# Reading a nanobody interface one change at a time

The target is a Planctomycetota protein, or possibly one domain of it, annotated as "Signal peptide prediction".

Target sequence: MRIIRYLWASPYTALGCLVGATALATGGSGKLVDGVWEFHGGAAVRFLNRLPLPNVAAITLGHSVIGRTAQALEDTRSHERVHVRQFERWGFFMGPAYLGCSVVLWLRGRDYYRDNPFEREAYAKQ

Starting nanobody (VHH) sequence: QVQLVETGGGLVQPGGSLKLSCAASGSISYNSRMGWYRQAPGKQRELVATMRGDRVIESEDSVKGRFTISRDNAKNTVYLQMNSLKPEDTAVYYCNALVYGMPSLNYWGQGTQVTVSS

Predicted structure:
Amino acid sequence: MRIIRYLWASPYTALGCLVGATALATGGSGKLVDGVWEFHGGAAVRFLNRLPLPNVAAITLGHSVIGRTAQALEDTRSHERVHVRQFERWGFFMGPAYLGCSVVLWLRGRDYYRDNPFEREAYAKQ
Amino acid sequence: QVQLVETGGGLVQPGGSLKLSCAASGSISYNSRMGWYRQAPGKQRELVATMRGDRVIESEDSVKGRFTISRDNAKNTVYLQMNSLKPEDTAVYYCNALVYGMPSLNYWGQGTQVTVSS
């Protein structure tokens, strides 16, 4: 049920498309690739610079992916598509679940980025 | 955080060889993409070679047969063996690491100068 998966992930997709709209308005580009909106350039780069991690190449938000460049979108596509499927399963709860896992890992002295179960799944299935 | 440190650049005569090393500090997955790019004066940065895990993903046509990329995952280090160097290989060589994640992160080294001159 593709529509149900889109609706379940839609809060994150809406944020991604809002960022994407600002990219299009400021000289960036966007396109639909296999049911996922991919945006890069323009104001999307400033959005990526504001994330709490340095050197961001791309991030998945529901059924959208925000990348720094077209090459970054291409280089990360298979990995980011696993994250899209994770958003379809977890919907609204994807953000809290991901961050909660990272917080727990951080409190236990583990790598909150690499050891996150969502990332381990994405590496295995990419 | 990951920091990339390139070593091994220098001045070499045409036909000579150099081996570049790029050591990554910090935690990266063995499935991260690592590679080498170069930028000659007045030109855009261009791909030289990349690999993920122990597989070479891409290598520039002009360097095939002369340059070999390799990786020691235990040391988090990627190497570029450059043989049969030509003056047109003169450039600053940059190490790159793409660490997949949410978000995916793209790290660059400071670069190391390679000069091929008689």

Both chains are numbered sequentially, without an antibody numbering scheme. All structures and binding effects described here were computed, and none was observed experimentally.

The target site comprised a loop and strand spanning L53 to T60, helical residues including D75, H79, E80, F87, Y98 and Y123, and loop residues Y113, R114 and Q126. The binder engaged it through CDR3 positions 98 and 100 to 107, with further contacts from CDR1 and the N-terminus. Each trial was compared with the reference, the best design up to that point.

## Trial 1: R52Y and S104Y

Together, R52Y and S104Y were predicted to be severely damaging. In CDR2, R52 had only grazed target Q126, whereas CDR3's S104 had paired its backbone with target A57 and A58 and hydrogen-bonded to E80. The variant had no reliable pose. Tyrosine may have been too bulky beside that strand, though neither change was tested alone.

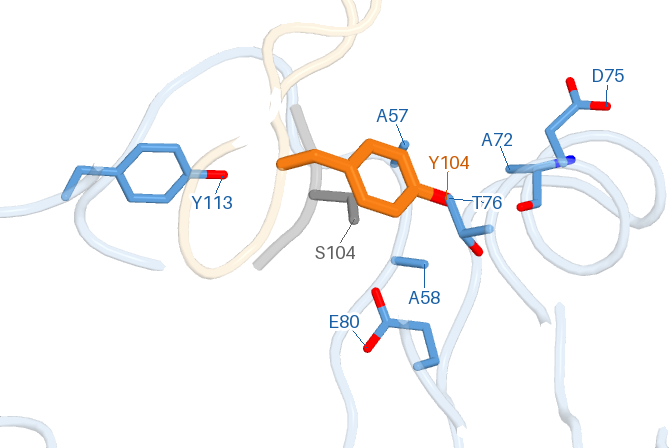
S104Y overlaid on the earlier pose near target A57, A58 and E80, with the old side chain gray, the new one orange and target residues blue. Only one of the repeated predictions is pictured each time, with dashes for its possible hydrogen bonds; the text counts only contacts that most of the models share.

## Trial 2: Y100F and M102F

Y100F with M102F was predicted to be tolerated, leaving the reference unchanged. F100 retained tyrosine's contacts with target T76, H79 and Y123, suggesting that the hydroxyl was dispensable. F102 lost methionine's contact with target T60 but still lay against I59, H83, F87 and Y98, a largely nonpolar patch suited to either side chain.

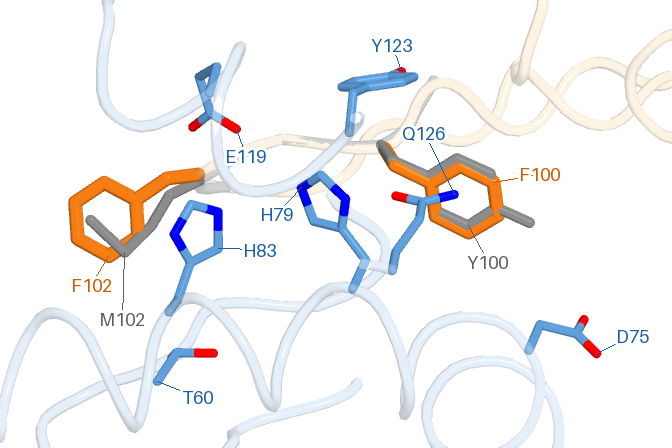
Y100F and M102F with target T60, H79, H83 and Y123.

## Trial 3: G101Q and P103F

A large predicted loss followed G101Q and P103F. G101 had made a backbone hydrogen bond to target H79, while P103 had nestled against target L51, L53, V56 and I59. No dependable pose emerged. Both replacements added bulk, so either could have crowded the tip of CDR3.

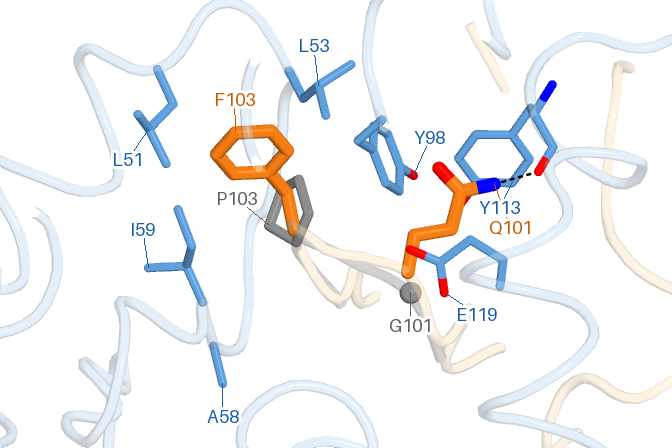
G101Q and P103F with target L51, L53, I59 and Y113.

## Trial 4: S27D and Y100R

S27D plus Y100R was predicted to be damaging. In CDR1, D27 still contacted target R114, now hydrogen-bonding through its backbone. R100 gained a bond to the target's D75 backbone but lost the packing on T76, and binder N31, M102 and P103 each lost a contact. Arginine may have replaced the ring poorly, although D27 could share responsibility.

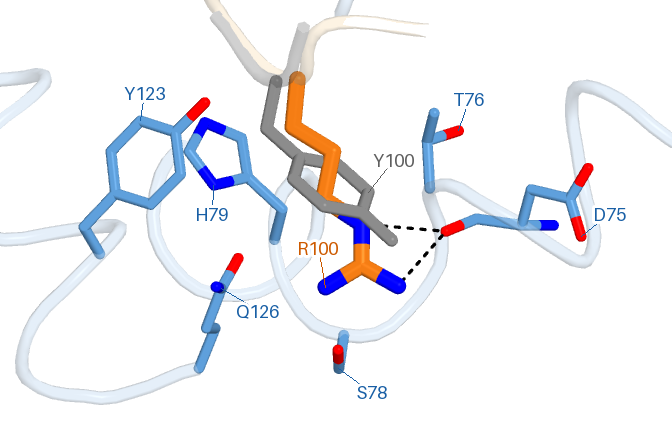
Y100R with target D75, T76, H79 and Y123.

## Trial 5: Y100W

On its own, Y100W was predicted to be advantageous, and it became the reference. Tryptophan preserved the contacts with target T76, H79 and Y123, reached Q126, and hydrogen-bonded to the D75 backbone. Binder R52 also engaged target Y123 and Q126. The indole probably suited this spot by combining a broader aromatic face with a hydrogen-bond donor.

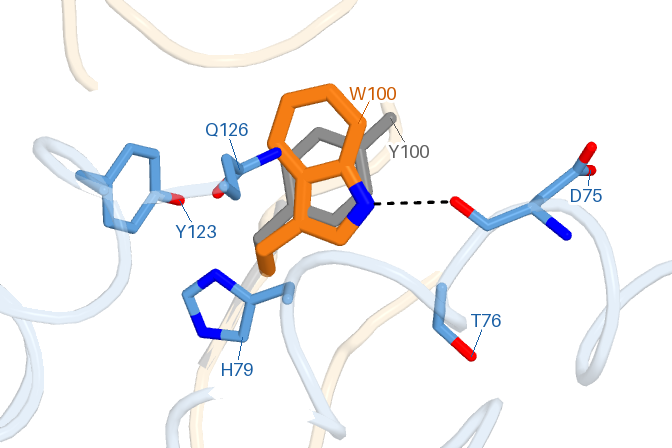
Y100W with target D75, T76, H79, Y123 and Q126.

## Trial 6: R52I

R52I had little predicted effect and was not retained. Arginine had bonded to the target's Y123 backbone and rested against Q126, whereas isoleucine made no persistent contact. Those interactions apparently contributed little overall.

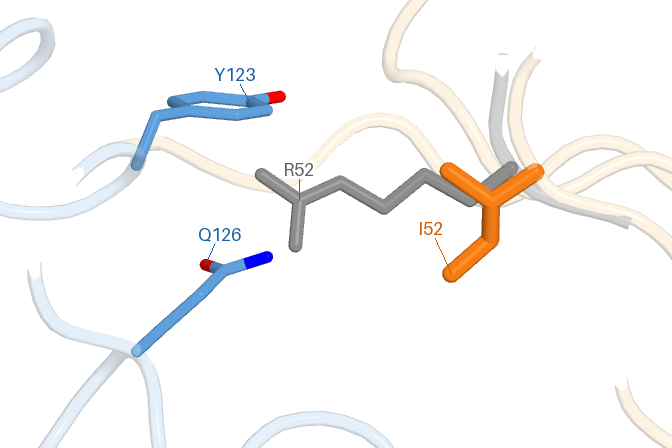
R52I with target Y123 and Q126.

## Trial 7: R52E and M102D

Combining R52E with M102D brought a large predicted loss, with no trustworthy pose. R52's contacts had already appeared expendable, which directs suspicion toward position 102. Methionine had lain against target I59, F87 and Y98, where burying aspartate's charge would be costly. A penalty from E52 remained possible too.

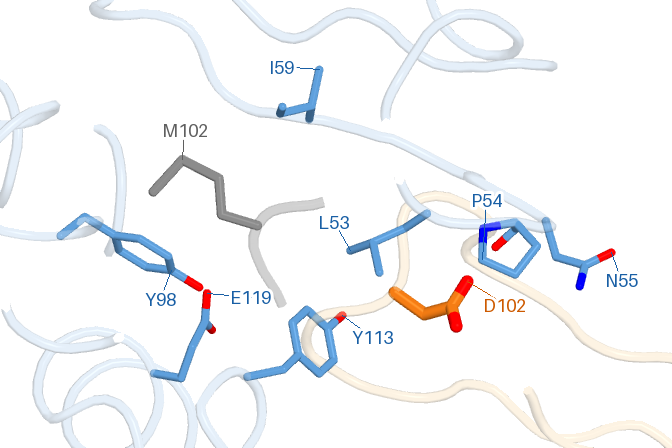
M102D overlaid on the earlier pose near target I59, Y98 and E119.

## Trial 8: S27G and V99G

S27G and V99G were jointly predicted to be highly damaging. S27 had only brushed target D111 and R114, while V99 had packed against target Y113 and bonded to it through its backbone. The variant could not be placed reliably. Glycine removes a side chain and frees the backbone, so either loop may have become too mobile.

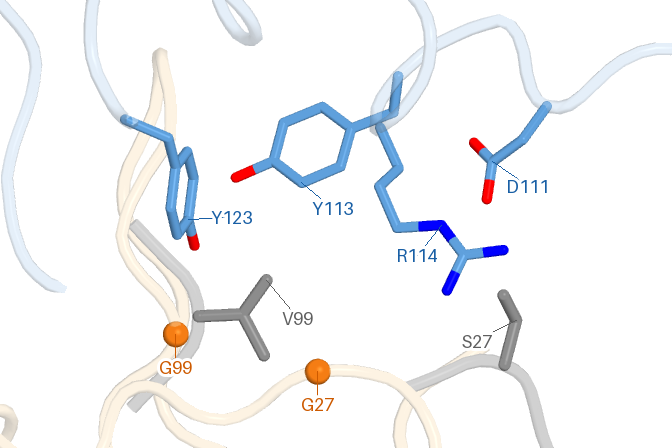
S27G and V99G with target D111, Y113 and R114.

## Trial 9: Y107N

The single change Y107N produced a large predicted loss. Tyrosine had rested on target N55, but asparagine found no stable contact. Binder N31 and R52 also lost their contacts with target Y123, while R52 formed a salt bridge to D75. One lost local contact hardly explains the size of the effect; the ring may also have supported CDR3's shape.

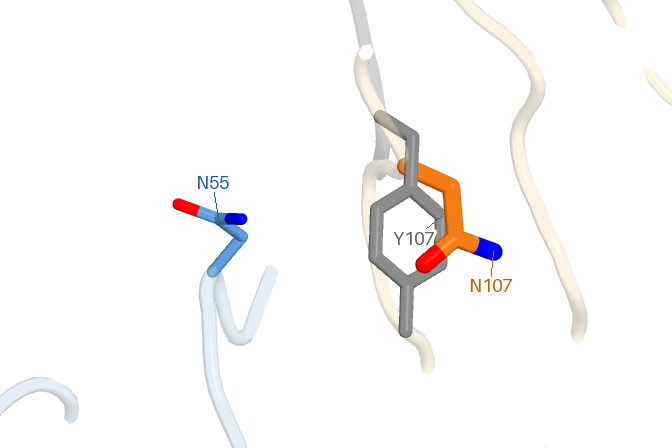
Y107N with target N55.

## Trial 10: N31H and L98H

N31H with L98H was predicted to be strongly damaging. N31 in CDR1 had touched target Y123, and L98 in CDR3 had touched target D75. Without a credible new pose, the effects of the two polar rings could not be separated.

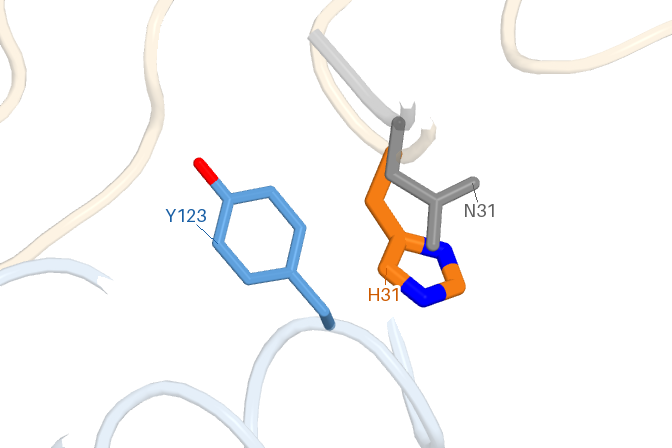
N31H with target Y123.

## Trial 11: L105M

L105M was predicted to be tolerated, and the reference stood. Leucine had contacted target L53, V56 and Y113; methionine kept Y113 and exchanged the others for N55. This position seemed not to depend on leucine's exact fit.

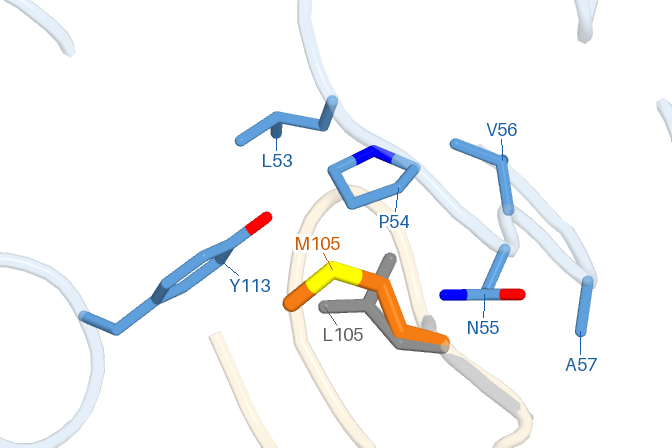
L105M with target L53, N55, V56 and Y113.

## Trial 12: L98D

For L98D alone, the predicted loss was large and the pose uncertain. Leucine had packed against target D75, so aspartate would have put two negative charges together while removing nonpolar surface. Given the histidine variant as well, loss of leucine's packing was a plausible common cause.

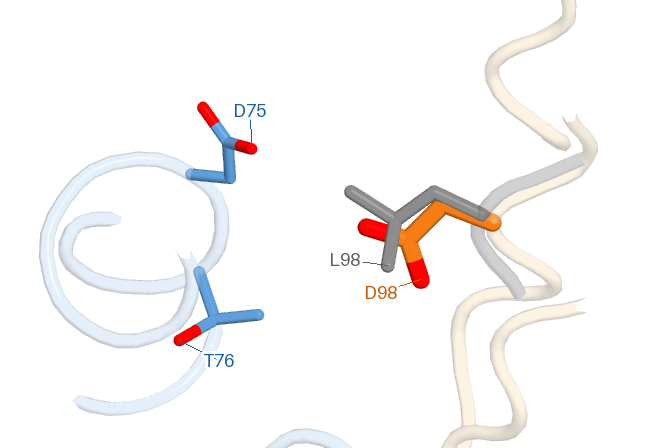
L98D overlaid on the earlier pose near target D75 and T76.

## Trial 13: S29Y and P103A

S29Y and P103A gave a predicted gain, and both entered the reference. Serine had touched target R114, whereas Y29 spanned R114 and Y123. A103 kept proline's contact with target I59 and backbone bond to Y113, but lost L51, L53 and V56. Meanwhile, binder M102 gained backbone bonds to target T60 and H83. The added ring, a resettled CDR3 tip, or both could explain the gain.

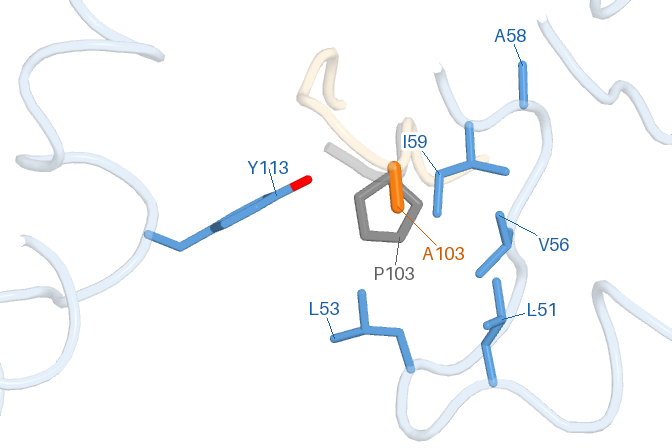
P103A with target L51, L53, V56, I59 and Y113.

## Trial 14: L105Q and N106E

The pair L105Q and N106E was predicted to be advantageous and was carried forward. Q105 traded leucine's contact with target V56 for packing on N55 and a hydrogen bond to the P54 backbone, while binder A103 picked up V56. E106 preserved the backbone pairing with target N55 but approached the like-charged D75. Glutamine's new bond may have outweighed that repulsion, though neither change was isolated.

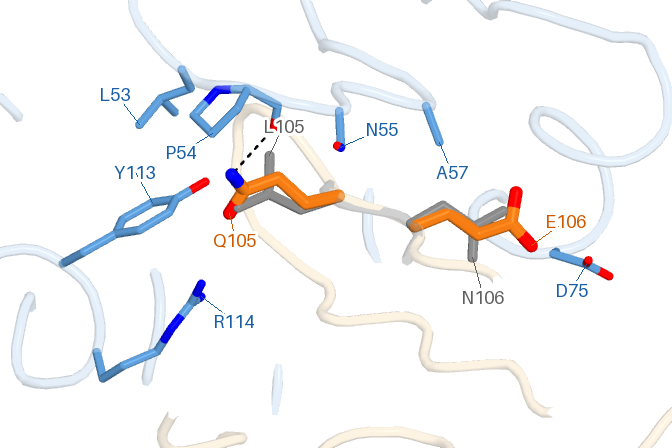
L105Q and N106E with target P54, N55 and D75.

## Trial 15: Y29D and G101E

Y29D with G101E led to a large predicted loss and no convincing pose. D29 removed the ring that had spanned target R114 and Y123. E101 added bulk and charge where glycine had bonded to target H79. Both replacements of G101 fared badly, consistent with limited room, but each had an accompanying change.

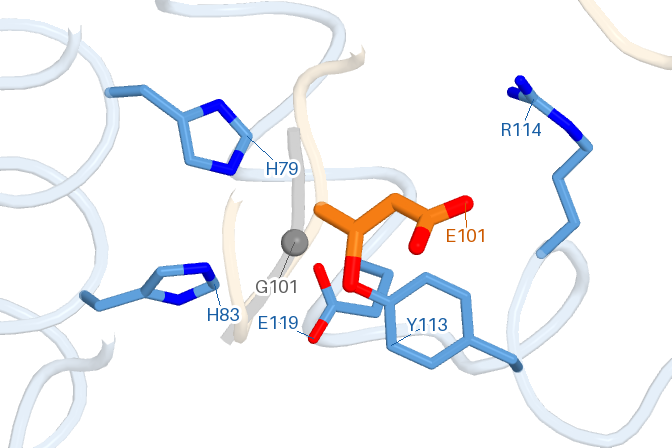
G101E with target H79, H83 and E119.

## What the predictions favor

The best design came from trial 14 and carried S29Y, Y100W, P103A, L105Q and N106E. It had a confidently modelled interface and a large predicted gain over the start.

Final sequence: QVQLVETGGGLVQPGGSLKLSCAASGSIYYNSRMGWYRQAPGKQRELVATMRGDRVIESEDSVKGRFTISRDNAKNTVYLQMNSLKPEDTAVYYCNALVWGMASQEYWGQGTQVTVSS

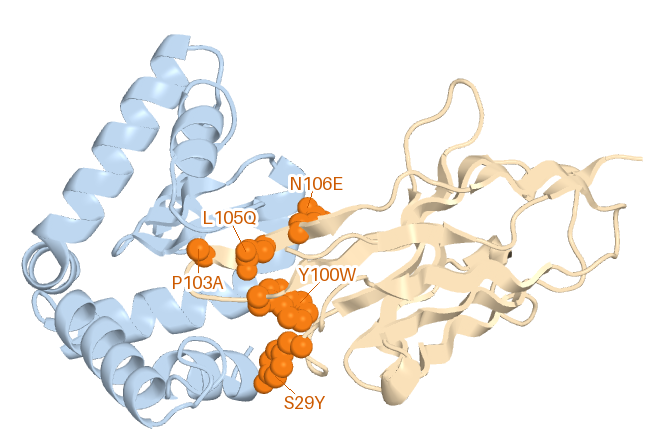
The final complex, with the target pale blue, the binder pale orange and side chains differing from the start as orange spheres.

The predictions favor an interface carried by CDR3. Position 100 suits an aromatic side chain, preferably tryptophan, against target T76, H79 and Y123. Position 102 suits methionine or phenylalanine beside target F87 and Y98. Leucine at 98 and tyrosine at 107 are worth preserving, since single replacements caused large predicted losses.

Paired changes give more tentative support to small residues at 101, 103 and 104, where the binder's backbone bonds to the target. They also favor valine at 99, tyrosine at 29 against target R114 and Y123, and glutamine at 105 beside target P54. Position 106 contributes backbone pairing, with no demonstrated need for its charge, and position 52 can do without arginine.

The predictions argue against an acid at 98 beside target D75 and, less certainly, against charge at 102, arginine at 100, or extra bulk at 101, 103 and 104.